# Reshaping a nanobody against an Aeromonas periplasmic protein

Our target was a substrate-binding periplasmic protein from Aeromonas, possibly just one domain of it. The site took in a loop bearing an arginine, a short helix, and the neighbouring strands and loops.

Target sequence: VARLLSNLESGECDLTPLLSYSPERARHFRYIDPHLLLLRPVLVVLGPSRLHSVQRQEDLYGTTIGWSSQAIVPPLLQHPQIHIDTLSQLSWEHGNMQKLLRGRIDAALFSNDISANHFRAKLPAATRLIYLPVTPLQVHIVLTKSLGDANPELVQRMRQVVERVPLASLVESTPRLWGR

Starting nanobody: QVQLVESGGGSVQAGGSLRLSCAASGSTDSIRRMGWFRQAPGKEREGVAALKTYDGHTYYADSVKGRFTVSLDNAKNTVYLQMNSLKPEDTALYYCAADVLGGGPIFRPSSYDYWGQGTQVTVSA

Predicted structure:
């Protein structure tokens, strides 16, 4: 995602998926409605484990959760009794998978279920996804503001495409960007 | 196949200190978390302090933070609870518990597989 955003901002790419709206991003990008995907943070947990669901922060007290040092820790997980064990290396998801298998973390955090399912396929069959109780992030196709403002017909056509074709298949063609 | 034996309970006046011990035996390599719980007459069992054996992180209930310290002696497979500045409200039967599965809330009794018989702590005004 960061590489795609950099390319779009520099003018190297006029089209990219974007995770969420913000006023700063809207100064530079034209968001195509509707959103194409909801991103829900998820935990990957091996069986057997007593962790089955997360309804509130206290359900995670005393757990150690693998994450990336480069990513923002969700507010739900920001508590002294919840330990975030981060990796800074490029292959941090794989490293967290190994820590999970060795019992060094209780769960591995992913920003979305697409990435989590990719790793779940490499783990024992009893592995589960546990969605965090947070507002999902809405991901949109965006254009540069200049391209969108100059081409209202293109914007309308892109809306029609998004409404008919699930963008999830397009986004899956760049899977390492989802691990952010 | 874990056995837990608590010791170190007794009577003390308010402001005093006690040190509880929990000796673990059996398949102790399988233990992921150790916890101290307490139960006063007529009340529900509540978590007091706990630790994770593999990373050493410790956890405390708000009512005991700064007064109680949990620690582990791996060589003896023994968990300790140092209780300082004791209050009459700390009067309870204290239990040691061991969790071999991991993942559940650390102060929920159902997160623990093995329990000791308990040791009484009585704090007089």
């Amino acid at each position: 995602v960061a590489r795609l955003l950099s390319n779009l901002e520099s003018g190297e790419c006029d089209l990219t998926p974007l995770l969420s709206y913000s006023p700063e991003r809207a100064r530079h990008f034209r968001y195509i409605d509707p959103h194409l995907l909801l991103l829900r943070p998820v935990l990957v947990v091996l069986g057997p484990s007593r962790l089955h669901s997360v309804q509130r922060q206290e359900d995670l007290y005393g757990t150690t959760i693998g994450w990336s040092s480069q990513a923002i820790v969700p507010p739900l997980l920001q508590h002294p009794q919840i330990h975030i064990d981060t990796l800074s290396q490029l292959s941090w998801e794989h490293g967290n998978m190994q820590k999970l298998l060795r019992g060094r973390i209780d769960a591995a955090l992913f920003s979305n279920d697409i990435s989590a399912n990719h790793f779940r396929a490499k783990l024992p069959a009893a592995t589960r996804l546990i969605y965090l109780p947070v507002t999902p992030l809405q991901v949109h196709i965006v254009l540069t503001k200049s391209l969108g403002d100059a081409n209202p017909e293109l914007v309308q056509r892109m809306r029609q495409v998004v409404e008919r074709v699930p963008l999830a298949s397009l986004v899956e063609s760049t899977p390492r960007l989802w691990g952010r | 196949q874990v056995q837990l034996v608590e010791s170190g309970g007794g009577s003390v006046q308010a402001g005093g200190s006690l040190r509880l011990s929990c000796a673990a035996s059996g398949s102790t390599d399988s233990i992921r978390r150790m916890g101290w719980f307490r139960q006063a007459p007529g009340k529900e069992r509540e978590g007091v302090a706990a630790l994770k054996t593999y990373d050493g992180h410790t956890y405390y209930a708000d009512s005991v933070k700064g007064r109680f310290t949990v620690s582990l002696d791996n060589a003896k497979n023994t968990v300790y609870l140092q209780m300082n500045s004791l209050k009459p409200e700390d009067t309870a039967l204290y239990y040691c518990a061991a969790d071999v599965l991991g993942g559940g809330p650390i102060f929920r009794p159902s997160s623990y597989d093995y329990w000791g018989q308990g040791t009484q702590v009585t704090v007089s005004a």

Numbering ran sequentially along each chain, without an antibody scheme. Every structure and outcome here was computed, and none was measured in a laboratory.

At the outset, the binder's CDR3 lay along the target from Pro48 to Gly62, while CDR2 reached target Thr64, His83, Arg104 and Asp106. That design was our first running best.

## 1. Gly102Tyr+Ser111Gly

Gly102Tyr+Ser111Gly in the binder, compared with the running best, produced much looser predicted binding. Both CDR3 residues had hydrogen-bonded to target Arg50 through their backbones. The mutant could not be placed reliably, so we could not tell what became of those bonds.

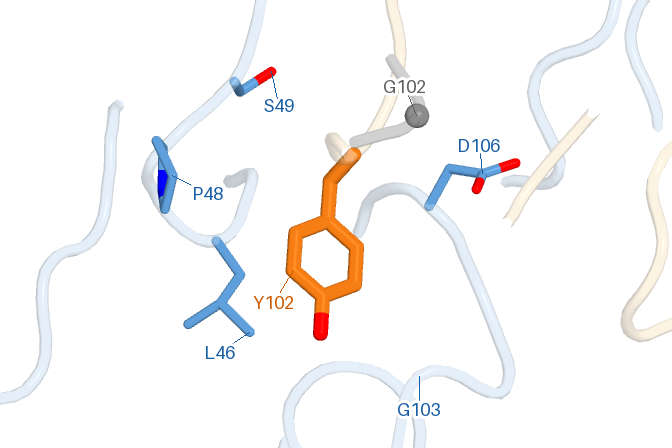
Gly102Tyr near target Pro48, Ser49 and Asp106, with the old side chain gray, the new one orange and target residues blue. These views use one predicted model apiece and draw its polar contacts as dashes; the text follows the consensus of the predictions, so the two can differ.

## 2. Asp55Ser+Gly102Tyr

Asp55Ser+Gly102Tyr was likely, relative to the running best, to be very detrimental to binding. Binder Asp55 had hydrogen-bonded to target Thr64, which a shorter serine might not reach. Again no dependable pose emerged. The recurring Tyr102 was a suspect, but had not been tested alone.

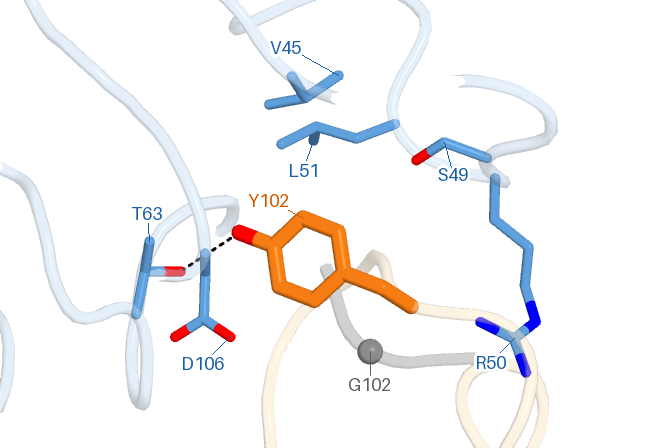
Gly102Tyr beside target Ser49, Arg50 and Leu51.

## 3. Lys52Leu+Asp113Tyr

Under Lys52Leu+Asp113Tyr, interaction with the target was predicted to be strongly disfavoured. Binder Lys52 had hydrogen-bonded to target Thr64 and the Gly62 backbone and formed a salt bridge with Asp106; leucine's side chain could offer none of this. Binder Asp113 had paired with target Arg50. The new arrangement remained uncertain.

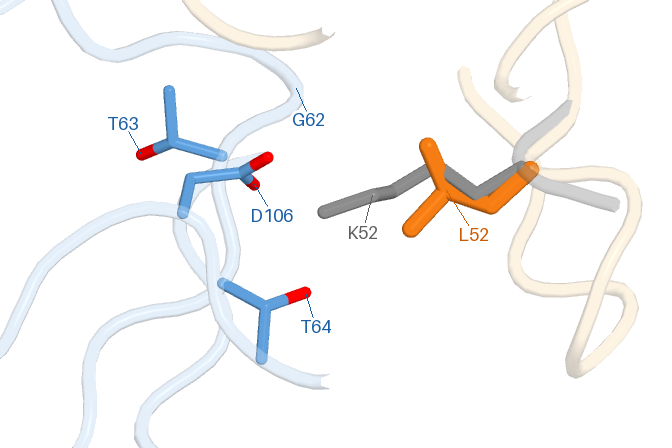
Lys52Leu, laid onto the earlier design's pose, near target Gly62, Thr64 and Asp106.

## 4. Tyr54Glu+Ser111Tyr

Tyr54Glu+Ser111Tyr gave far weaker predicted binding than the running best. Binder Tyr54 had rested against target Arg104, and Ser111 had made a backbone hydrogen bond to target Arg50. No trustworthy pose resulted, though glutamate plausibly suffered from lacking a ring and bringing negative charge near target Asp106.

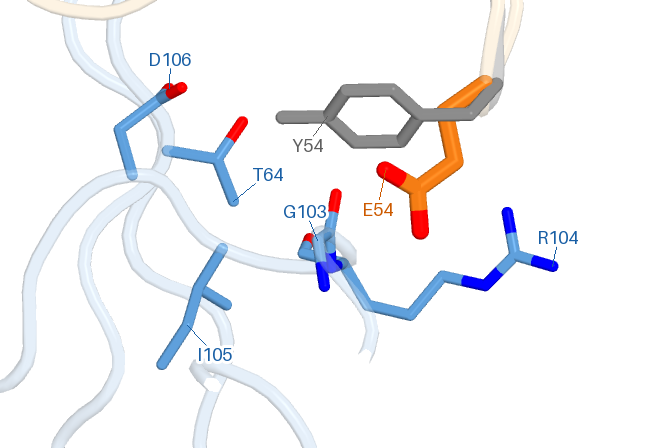
Tyr54Glu, laid onto the earlier design's pose, near target Arg104 and Asp106.

## 5. Tyr54Phe+Gly104Ser

Tyr54Phe+Gly104Ser was expected to harm binding severely, and its placement was unresolved. Phenylalanine preserved the ring that had met target Arg104. Binder Gly104 had only grazed target Arg50, Leu51, Asp59 and Tyr61, but a glycine may matter for the tight space or backbone turn it accommodates.

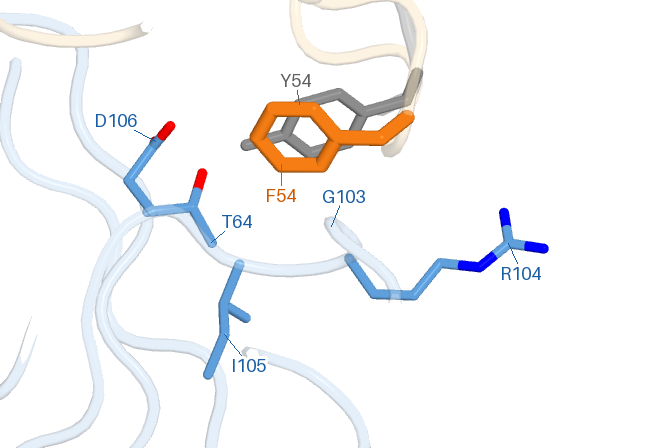
Tyr54Phe beside target Arg104, Ile105 and Asp106.

## 6. Asp99Val+Tyr112Leu

With Asp99Val+Tyr112Leu, the modelled interaction was heavily disfavoured, with no credible pose. Valine removed the charge that binder Asp99 had used to pair with target Arg50, whereas binder Tyr112 had merely brushed that arginine. The lost salt bridge seemed the likelier cause.

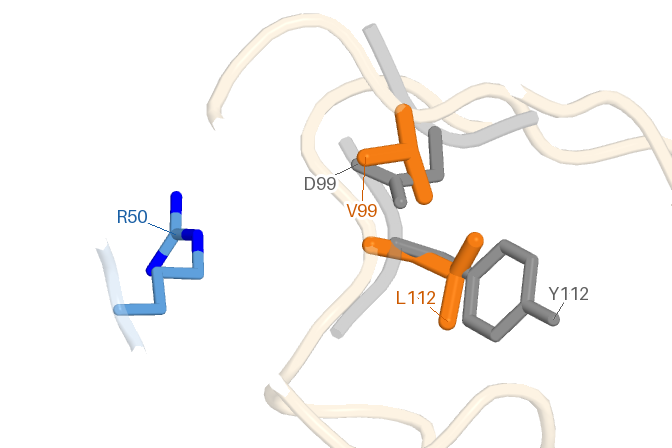
Asp99Val+Tyr112Leu with target Arg50.

## 7. Pro105Gly+Asp113Ala

Pro105Gly+Asp113Ala produced tighter predicted binding than the running best. Binder Pro105 had leaned on target Asp59; glycine instead made a backbone-to-backbone hydrogen bond with it. Unlike proline, glycine has an amide hydrogen and great flexibility, either of which might have helped.

Meanwhile, binder Ala113 gave up the salt bridge to target Arg50, and binder Ser110 lost its backbone bond there. The pair succeeded despite these losses, and this mutant became the running best.

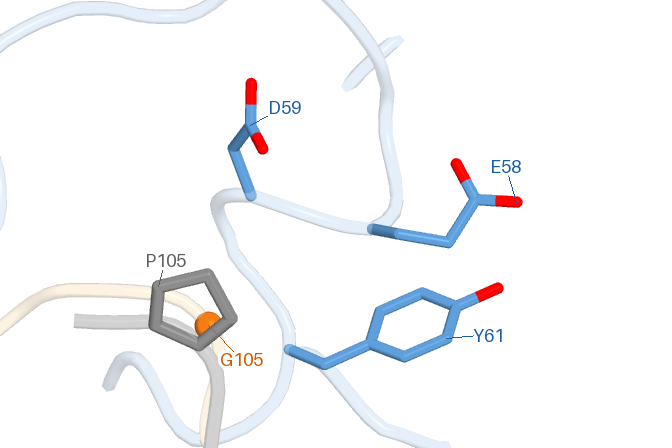
Pro105Gly near target Glu58, Asp59 and Tyr61.

## 8. Arg33His+Ile106Phe

Arg33His+Ile106Phe was likely to be highly detrimental to binding relative to the new running best. Binder Arg33, in CDR1, had scarcely met target Gly62. Binder Ile106 had nestled against target Tyr61 and Gly62, with a backbone bond to Tyr61. A ring might have fitted poorly there, but no reliable pose was available to check.

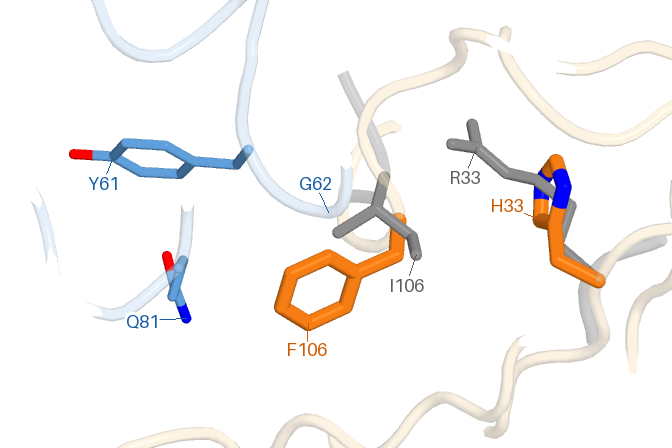
Arg33His+Ile106Phe near target Tyr61, Gly62 and Gln81.

## 9. Asp99Ser+Leu101Ile

Under Asp99Ser+Leu101Ile, interaction was predicted to be sharply disfavoured. Binder Ile101 kept leucine's packing on target Pro48 and Arg50 and added Ser49. Binder Ser99, however, lost aspartate's salt bridge and nearly all contact with Arg50. Together with the earlier valine, this suggested that position 99 needed its negative charge.

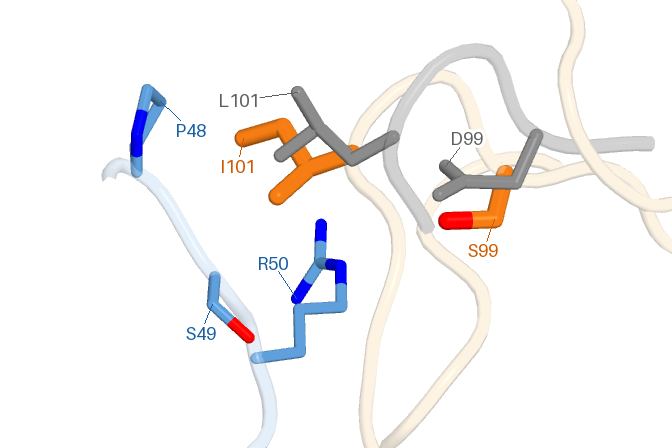
Asp99Ser+Leu101Ile beside target Pro48, Ser49 and Arg50.

## 10. Lys52Arg+His57Tyr

Lys52Arg+His57Tyr yielded much looser computed binding than the running best. Binder Arg52 retained lysine's polar bonds to target Gly62, Thr64 and Asp106, but no longer packed against Gly62. Binder Tyr57 only skimmed target His83, where histidine had packed. These modest changes did not fully explain so large a drop.

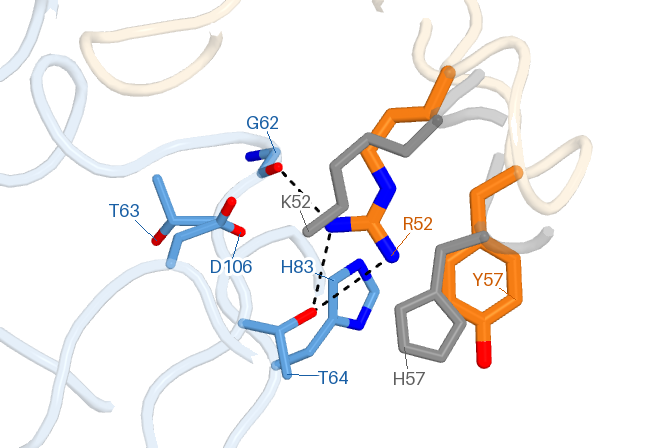
Lys52Arg+His57Tyr near target Gly62, Thr64, His83 and Asp106.

## 11. Val100Thr+Tyr112Trp

Val100Thr+Tyr112Trp was likely, relative to the running best, to be beneficial for binding. Neither original residue had steadily touched the target; afterwards Thr100 still did not, and Trp112 just grazed target Arg50.

Elsewhere, the backbone of binder Gly103 gained a hydrogen bond to target Asp106, and that of binder Gly105 bonded to the target Tyr61 backbone. Binder Arg108 lost a like-charge approach to target Arg56, although binder Arg33 acquired one to Arg50. The pair may have acted indirectly, by reshaping CDR3. This mutant became the running best.

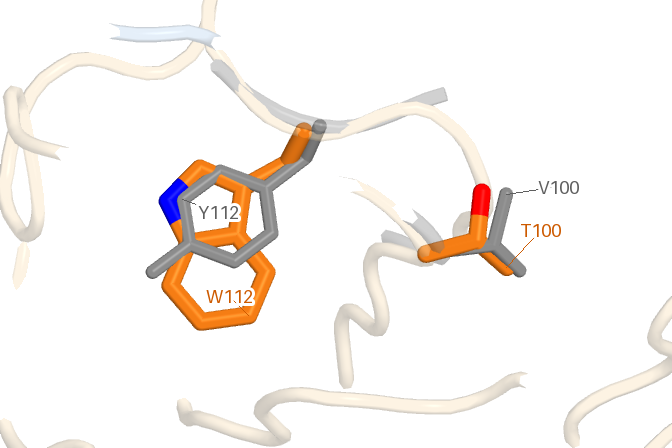
Val100Thr+Tyr112Trp, with no target residue close enough to draw.

## 12. Gly102Tyr+Ile106Trp

With Gly102Tyr+Ile106Trp, the predicted interaction was disfavoured. Binder Tyr102 kept glycine's backbone bonds to target Ser49 and Arg50 and added packing on target Gly103. Binder Trp106 held on to target Tyr61 and hydrogen-bonded to Gln81, but lost isoleucine's packing on Gly62.

Among other shifts, binder Gly105 lost its bond to target Tyr61, and binder Arg32 its bond to target Gly103. The added bulk perhaps disturbed more than it contributed.

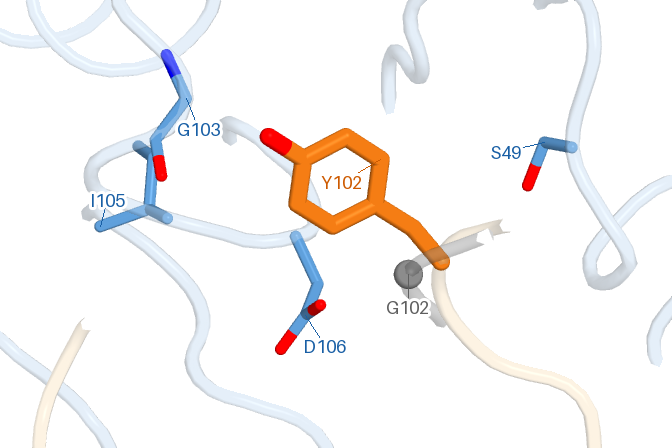
Gly102Tyr near target Ser49, Gly103 and Asp106.

## 13. Tyr54Glu+His57Leu

Tyr54Glu+His57Leu gave far looser predicted binding than the running best. Binder Tyr54 had packed on target Arg104 and hydrogen-bonded to Asp106; glutamate did neither, only brushing target Gly103. Binder Leu57 still packed on target His83 but lacked histidine's hydrogen bond. Binder Asp55 also let go of target Thr64, suggesting a wider loosening of CDR2.

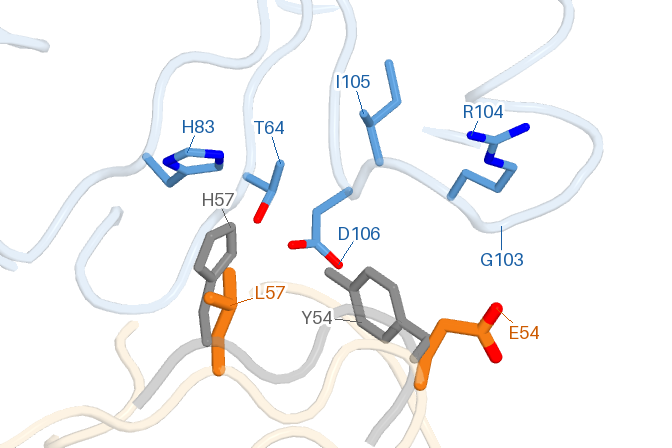
Tyr54Glu+His57Leu near target His83, Arg104 and Asp106.

## 14. Ile106Trp+Ser111Gly

Ile106Trp+Ser111Gly was expected to be very damaging to binding. Binder Trp106 again traded packing on target Gly62 for a hydrogen bond to Gln81, while binder Tyr60 and Phe107 lost their contacts with Gln81. Binder Gly111 lost serine's packing and backbone bond to target Arg50. Either substitution could have contributed.

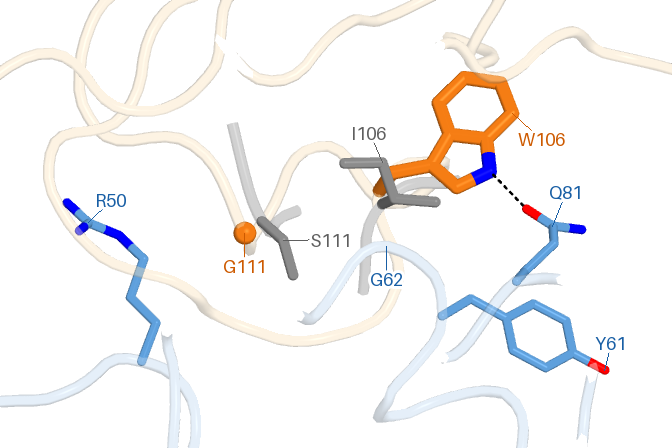
Ile106Trp+Ser111Gly near target Arg50, Tyr61, Gly62 and Gln81.

## 15. Tyr54Phe+His57Tyr

Under Tyr54Phe+His57Tyr, the predicted interaction was essentially unaffected, and the running best stayed. Binder Phe54 lost the hydrogen bond to target Asp106 but packed across Arg104, Ile105 and Asp106. Binder Tyr57 kept packing on target His83 without the hydrogen bond. A new salt bridge from binder Arg32 to target Asp106 may have compensated.

This tolerance cast suspicion on the earlier partners of these substitutions, Gly104Ser and Lys52Arg, although the backgrounds differed.

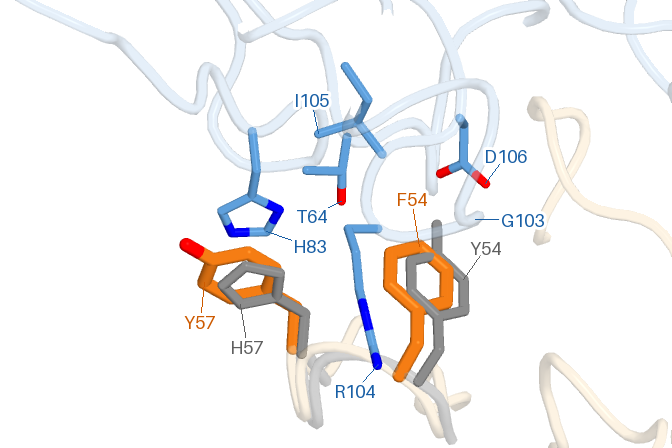
Tyr54Phe+His57Tyr near target His83, Arg104, Ile105 and Asp106.

## 16. Gly104Arg+Ile106Leu

Gly104Arg+Ile106Leu produced much weaker predicted binding than the running best, with no convincing pose. Binder Gly104 had lightly touched target Arg50, Leu51, Asp59, Leu60, Tyr61 and Thr63, in a spot that perhaps had no room for any side chain. Leucine also altered the shape that binder Ile106 had presented to target Tyr61 and Gly62.

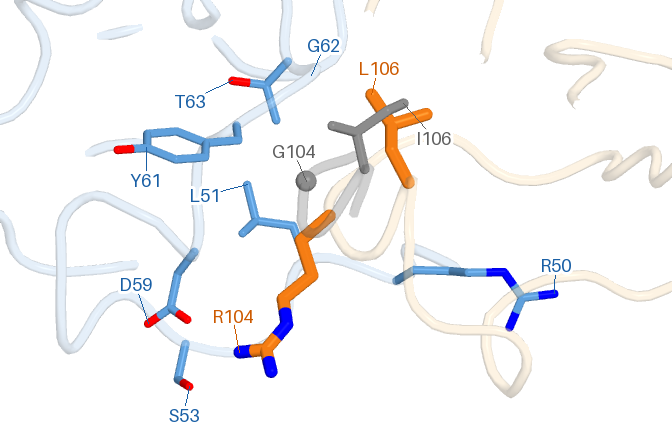
Gly104Arg+Ile106Leu near target Arg50, Asp59, Tyr61 and Gly62.

## What this target wanted from a binder

The overall best came from mutant 11 and carried Val100Thr+Pro105Gly+Tyr112Trp+Asp113Ala. It had a confidently modelled interface and was predicted to bind far better than the starting nanobody.

Final sequence: QVQLVESGGGSVQAGGSLRLSCAASGSTDSIRRMGWFRQAPGKEREGVAALKTYDGHTYYADSVKGRFTVSLDNAKNTVYLQMNSLKPEDTALYYCAADTLGGGGIFRPSSWAYWGQGTQVTVSA

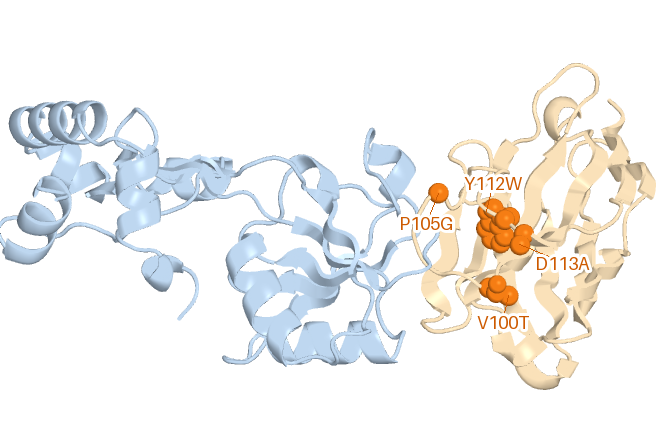
The final complex, with the target pale blue, the binder pale orange and side chains that differ from the start as orange spheres.

In CDR3, the predictions favoured an acidic residue at binder position 99 facing target Arg50, with Leu101 and Ser111 packed alongside. They favoured glycines from 102 to 105, largely engaging the target through the backbone, followed by Ile106 against target Tyr61 and Gly62. Thr100 and Trp112 appeared to help from the margins, and the charge at 113 was dispensable.

In CDR2, they favoured binder Lys52 linking target Gly62, Thr64 and Asp106, with Asp55 also bonded to Thr64. An aromatic ring suited binder position 54 against target Arg104, and histidine, or in one setting tyrosine, suited position 57 against target His83.

Because substitutions came in pairs, these individual assignments remained inferences. With that caution, the predictions argued against neutralising binder Asp99, putting an acid at 54, replacing Lys52, Ile106 or Ser111, or adding side chains at Gly102 and Gly104.